# Editing a nanobody against holo-[acyl-carrier-protein] synthase

Our target is holo-[acyl-carrier-protein] synthase: MIAGIGIDVAEIDRIKRAVEKTPSFINKVLTKGEQAQLATLKNQRYYEYIAGRFSLKEAYSKALGTGIGRHVSFLDVEIIDNELGQPVVVSHPFDGPAHASVSHTGQLVFTEVILEKGE

Our starting binder is a nanobody: DVQLVESGGGLVQPGGSLRLSCAASGFIFGIFAMGWFRQAPGKEREFIGAIAISVGQTFYAVSVKGRFTISRDNSKNTLYLQMNSLRPEDTAVYYCAAFRPIPGSSGATEYWGQGTLVTVSS

The predicted pose of the binder on its target:
Amino acid sequence: MIAGIGIDVAEIDRIKRAVEKTPSFINKVLTKGEQAQLATLKNQRYYEYIAGRFSLKEAYSKALGTGIGRHVSFLDVEIIDNELGQPVVVSHPFDGPAHASVSHTGQLVFTEVILEKGE
Amino acid sequence: DVQLVESGGGLVQPGGSLRLSCAASGFIFGIFAMGWFRQAPGKEREFIGAIAISVGQTFYAVSVKGRFTISRDNSKNTLYLQMNSLRPEDTAVYYCAAFRPIPGSSGATEYWGQGTLVTVSS
């Protein structure tokens, strides 16, 4: 049974500008585990990763119905790529399964989070 | 294998309104989002807004939020862009795009229309 769905779209260039303008942006948005994965990436993929995680966490908060900031912060959700490169929600506050999907183009990242009841 | 055809562009006065259409045809199964982009002469293509097909949620660039509205007619496979309070800086070629996931990849296949010109001028 689906408990919530959240969808988000982020412009990669806007995320790049945010990272460049705000030295602490990465520390505020990414967990240490996510930053470890980021450290292996360069150029376009570096910013795609950050935009993807930012957007996934926005989508997560929409699925939960709270929005980012009041009851869920960026660092409350950790999403790690598995061996197949698939995003896996490894830590999050909702009591149940969470499923994540990321797709990107040259300019955009599209994200979706599905929350399920009962596991 | 997806074809997108934009229409409805033209000349309009500042403060005016215009409605663009994007007719989608071909193999549209698996398209998860559609959107509008624009490109002014000498500038990079700018994201305007998008709609997520599965739930109908819309997203807008800051530059057009509150002035532009995206809607979709499911029965005709047609995406619309209602543009209100038009300004000279909205002058551009407007493109419709559709996105399909690439299996086994985080990338998406992009389908683009040929564009329709919007000129905002006295």

The site is mostly a surface of target strands, including I7, D8, V9, S103, H104, L108 and F110, together with the loop from T105 to Q107 and charged residues on nearby helices. The nanobody meets it with its three CDR loops and part of its framework. Numbering runs sequentially along each chain and follows no antibody convention.

Every structure and effect we discuss comes from a structural model, so treat each as a likely prediction that no experiment has checked. Each mutant is made from the best design so far, the incumbent, and compared with it.

## F59I

We begin in CDR2, where the binder's F59 lies against target I7, D8 and V9. The edit replaces it with isoleucine.

The modelled interaction gets much weaker, and the nanobody can no longer be placed reliably on the target. Isoleucine is hydrophobic too, but smaller and branched near the backbone, so it probably cannot cover this stretch of strand as a flat ring does. We keep F59.

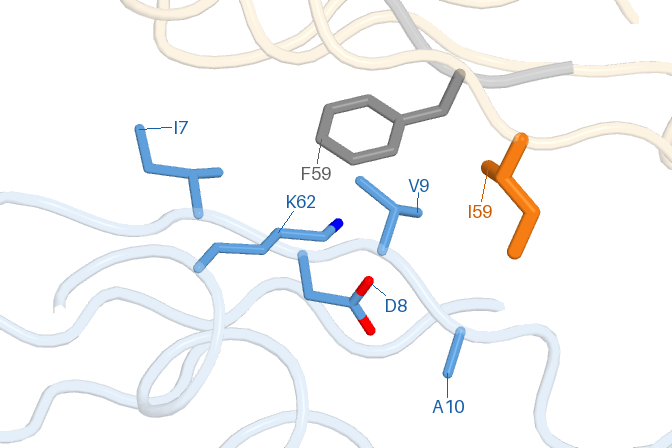
F59I beside target I7, D8, V9 and K62, with the old side chain in gray, the new one in orange and target residues in blue. Dashes in these pictures mark polar contacts in a single prediction; the description keeps to bonds found in a majority of the models.

## S106D

In CDR3, the binder's S106 pairs backbone to backbone with target H104 and also hydrogen bonds to it through a side chain. Here it becomes aspartate.

The calculation sees essentially no difference. D106 keeps the pairing, rests against H104 and gains a salt bridge with the target's R45. Perhaps the cost of stripping water from a carboxylate cancels what those contacts offer. The incumbent stays.

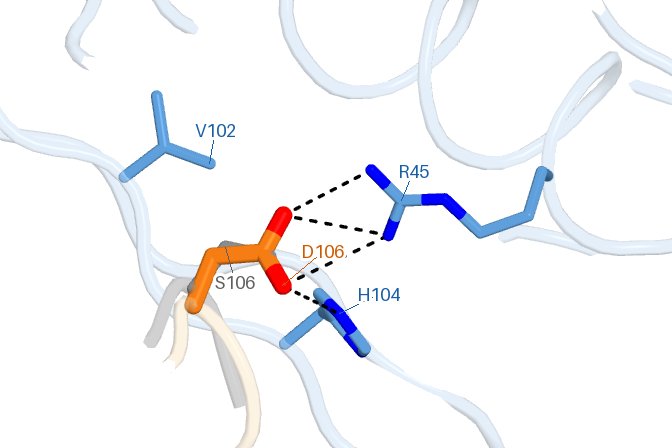
S106D with target R45, V102 and H104.

## S106G/A108I

Binder S106 and A108 both pair with the backbone of target H104. This mutant makes the first a glycine and the second an isoleucine.

The pair is strongly disfavored by the calculation, which finds no dependable arrangement for the complex. Glycine may loosen the loop, or isoleucine may crowd the pairing, but we cannot separate their effects. Neither is kept.

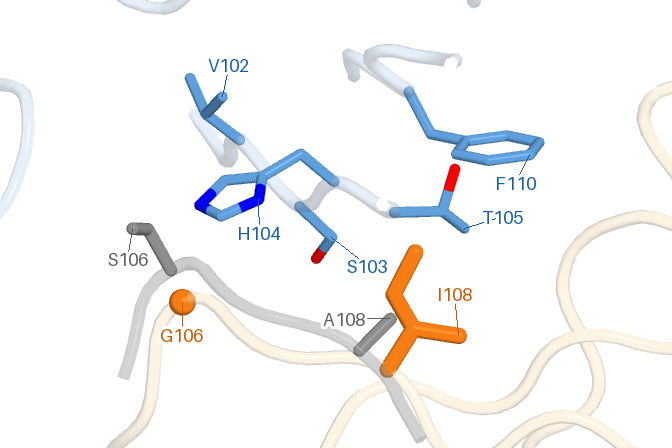
S106G/A108I near target S103, H104, T105 and F110.

## F59Q

Back at binder F59, the ring over target I7, D8 and V9 gives way to glutamine.

This mutant underperforms badly in silico, and its position is too uncertain for us to read contacts. Glutamine can hydrogen bond, but a flexible, polar chain is probably a poor substitute for a rigid, nonpolar face over I7 and V9. Phenylalanine remains.

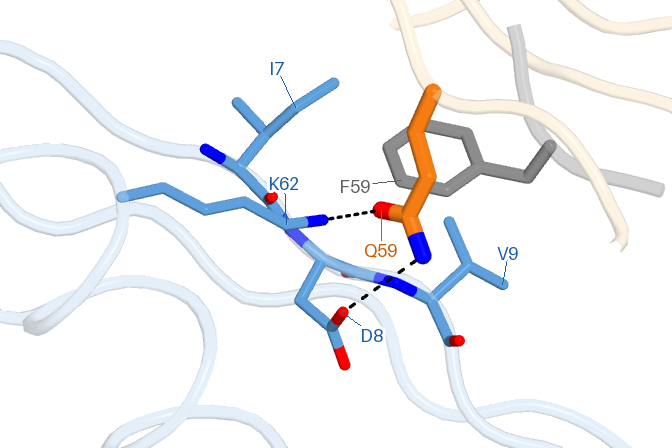
F59Q alongside target I7, D8, V9 and K62.

## F59L

Now leucine takes the place of binder F59 in the same contact with target I7, D8 and V9.

The modelled interaction is again far weaker, with no trustworthy placement, so the edit is dropped. Leucine branches farther from the backbone than isoleucine, which makes branching alone an unlikely explanation. What these replacements all lack is the broad aromatic ring.

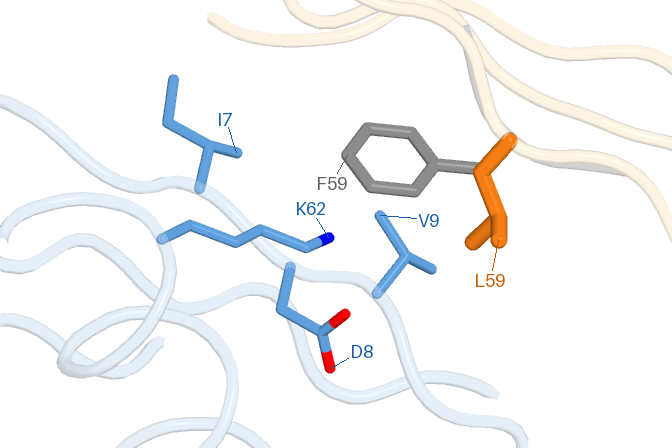
F59L, laid onto the earlier design's pose, with target I7, D8, V9 and K62.

## P101K

The binder's P101, in CDR3, has no lasting contact with the target. The edit makes it lysine.

This mutant outperforms the incumbent in silico and takes its place. K101 forms a hydrogen bond with target S103, so a long polar side chain seems to reach a partner that proline could not. Removing proline's constraint on the backbone may also help.

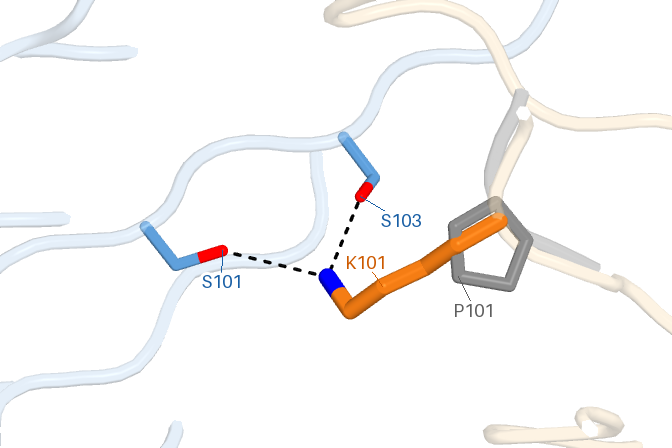
P101K with target S101 and S103.

## E110H

Farther along CDR3, binder E110 leans on target T105 and hydrogen bonds to the backbone of target G106. It becomes histidine.

The calculation disfavors this heavily. H110 only grazes T105, the bond to G106 is gone, and binder F37 loses its contact with target Q107. Glutamate's reach and its ability to accept a backbone hydrogen bond probably secure this target loop. We retain E110.

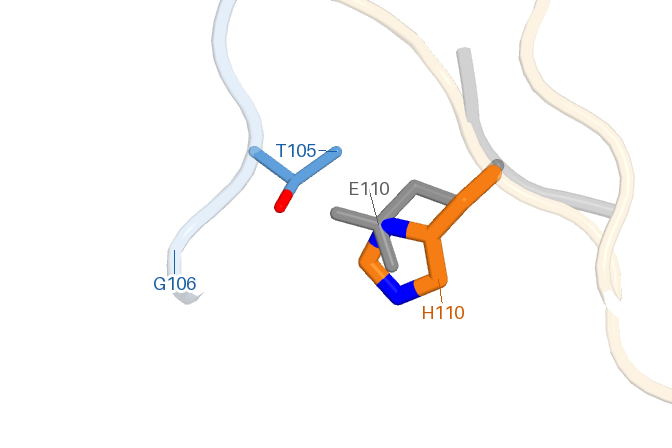
E110H next to target T105 and G106.

## Q57E/S106N

Binder Q57, in CDR2, lightly brushes target I7 and K62, while S106 hydrogen bonds with target H104. They become glutamate and asparagine, respectively.

The modelled interaction gets stronger, and both edits join P101K in the incumbent. E57 forms a salt bridge with K62. N106 keeps the backbone pairing with H104 and adds a hydrogen bond to the backbone of target G85. Either the charge match or the amide's longer reach could explain the gain, so the credit belongs to the pair.

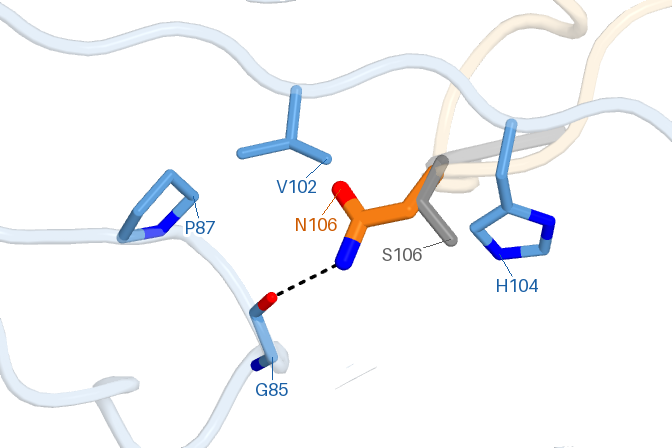
S106N among target G85, P87, V102 and H104.

## F99I/G107H

In CDR3, binder F99 sits against target T105 and F110, and G107 just reaches target H104. We now have isoleucine at 99 and histidine at 107.

In silico, the mutant underperforms by a wide margin, and no well-defined complex emerges. Losing the ring against target F110 is a plausible cause, though histidine could also disturb the loop. Both edits are left behind.

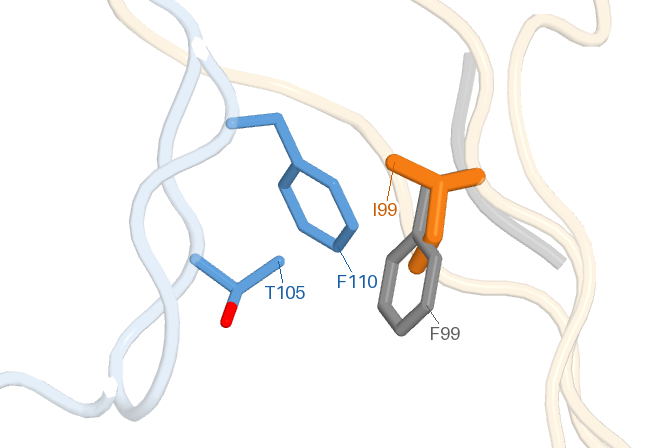
F99I with target T105 and F110.

## A50L

The binder's A50, in CDR2, makes only glancing contact with target F110. This edit enlarges it to leucine.

The modelled interaction becomes much weaker. L50 does pack against target V9 and F110, but look at the rest of the binder: F32 loses target S103, F37 loses target L108, and E110 loses its bond to target G106. The extra bulk seems to prop the surfaces apart, so alanine stays.

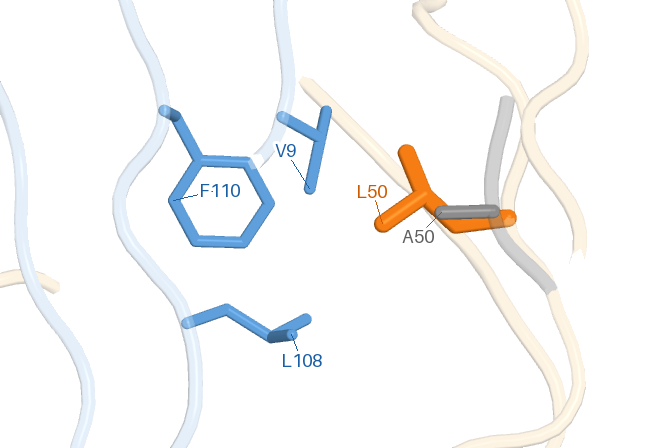
A50L beside target V9, L108 and F110.

## F59P

This mutant puts proline in place of binder F59, which covers target I7, D8 and V9.

It is strongly disfavored by the calculation, with no reliable binding geometry. Proline removes the aromatic surface, as the earlier replacements did, and may also distort the binder's backbone. The incumbent is unchanged.

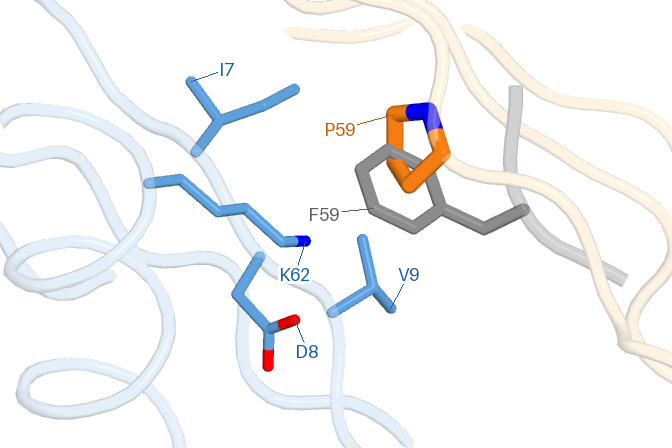
F59P near target I7, D8, V9 and K62.

## G107R

We return to binder G107 and its faint contact with target H104, this time substituting arginine.

The edit is favored by the calculation and enters the incumbent. R107 lies against H104 and forms a salt bridge with target E48. Arginine seems suited to both jobs, with a long stem for packing and a positive tip that reaches the helix. Evidently this position can accommodate a large side chain.

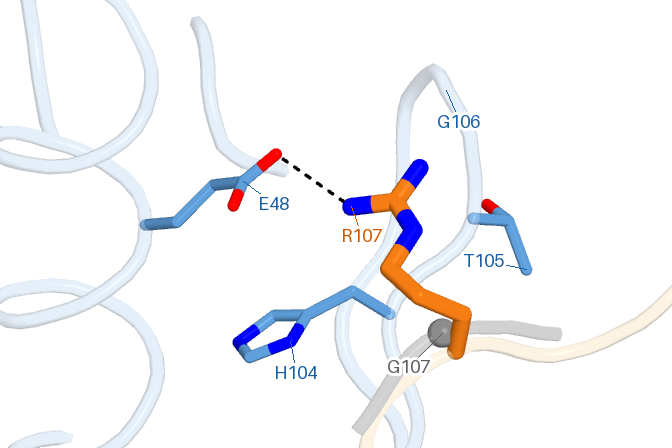
G107R with target E48, H104, T105 and G106.

## N106G/R107E

Binder N106 hydrogen bonds with target G85 and H104, and R107 contacts target E48 and H104. They become glycine and glutamate, respectively.

The modelled interaction gets weaker. Both positions still engage H104, but the G85 bond and the E48 salt bridge disappear, as does the bond from binder K101 to target S103. Reversing the charge near E48 and removing the amide could each contribute. We keep N106 and R107.

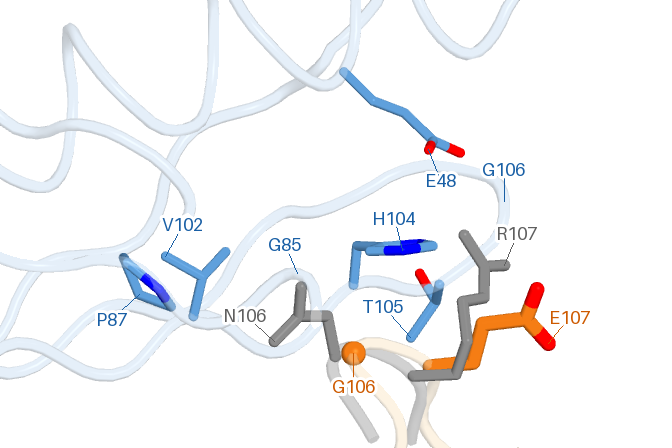
N106G/R107E amid target E48, G85, P87 and H104.

## E57D/F59E

In CDR2, binder E57 pairs with target K62, and F59 rests on target I7, D8 and V9. This mutant has aspartate at 57 and glutamate at 59.

It falls far short of the incumbent in silico. D57 now touches I7, while E59 takes over the K62 salt bridge and contacts V9, but sits near the negative D8. Elsewhere, binder V55 gains contact with target I5, and N106 packs against target H104 but loses G85. Binder F37 and R45 both let go of target Q107. Charge repulsion and the missing ring are likely causes, although the shorter D57 may share the blame. Neither edit goes forward.

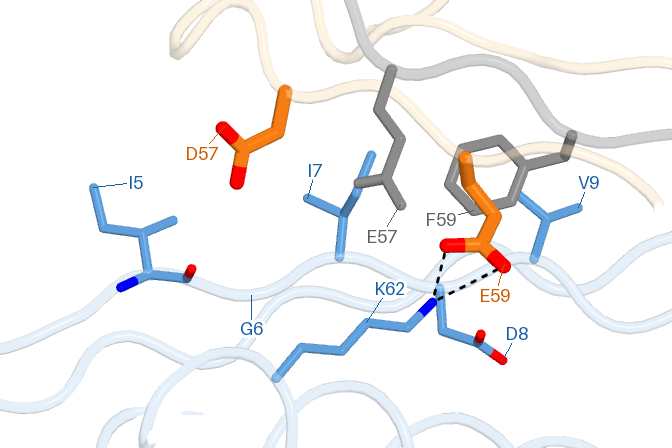
E57D/F59E with target I5, I7, D8, V9 and K62.

## F99L

Binder F99, against target T105 and F110, is now changed on its own, to leucine.

The calculation disfavors it sharply. L99 still touches both residues, binder A50 gains contact with target F110, and binder N106 loses its bond to target G85. These modest shifts do not really explain so large a drop. Possibly ring against ring gives a fit that leucine cannot reproduce. F99 stays.

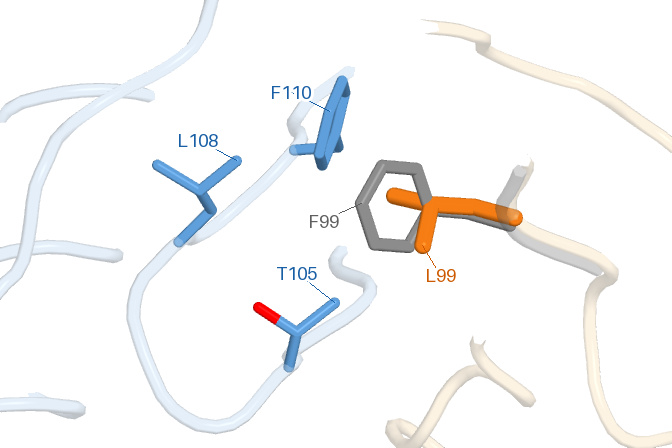
F99L beside target T105, L108 and F110.

## S54G

The binder's S54, in CDR2, only skims target I7. The edit reduces it to glycine.

The modelled interaction is about as strong as before. G54 has no persistent target contact, and binder A52 no longer rests on I7. Those contacts seem to matter little, and the incumbent stands.

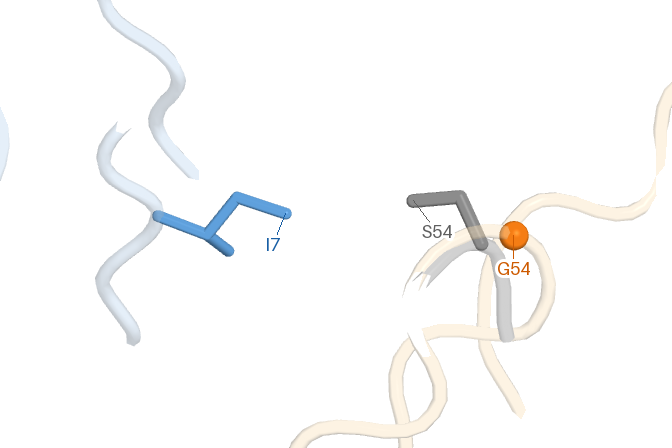
S54G near target I7.

## Q57E/P101K/S106N/G107R

The best design overall carries these four edits. It far outperforms the starting nanobody in silico, and its interface is predicted with confidence.

Here is its sequence: DVQLVESGGGLVQPGGSLRLSCAASGFIFGIFAMGWFRQAPGKEREFIGAIAISVGETFYAVSVKGRFTISRDNSKNTLYLQMNSLRPEDTAVYYCAAFRKIPGSNRATEYWGQGTLVTVSS

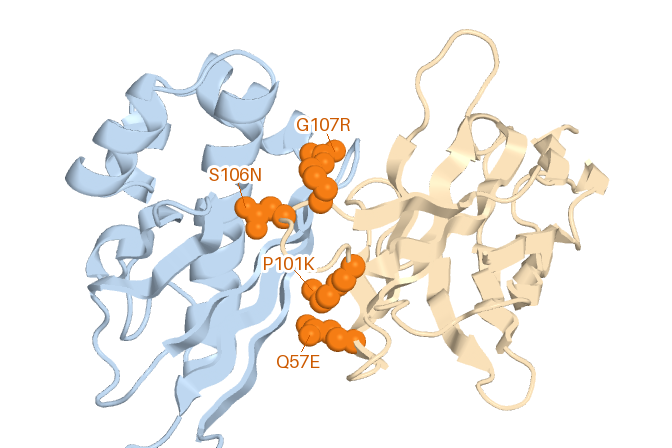
The whole final complex, with the target in pale blue, the binder in pale orange and the side chains that differ from the start as orange spheres.

So what does this target want? The predictions favor aromatic rings on its strands: binder F59 over target I7, D8 and V9, and binder F99 against target T105 and F110. Even leucine is a poor substitute at either position. Binder F32, F37 and F47 extend that surface, though no mutant tests them.

Around this core, the predictions favor polar side chains that reach specific partners. Binder K101 bonds to target S103, R107 pairs with target E48, and E110 holds the backbone of target G106. Binder E57 and N106, favored as a pair, reach target K62 and G85, while the binder's backbone at 106 and 108 pairs with target H104.

The calculations argue against losing either tested ring, adding bulk at binder position 50, or trading E110 for histidine. Less certainly, since those edits came in pairs, they also argue against placing acids near target D8 or E48. Above all, avoid buying a new contact at the cost of those already in place.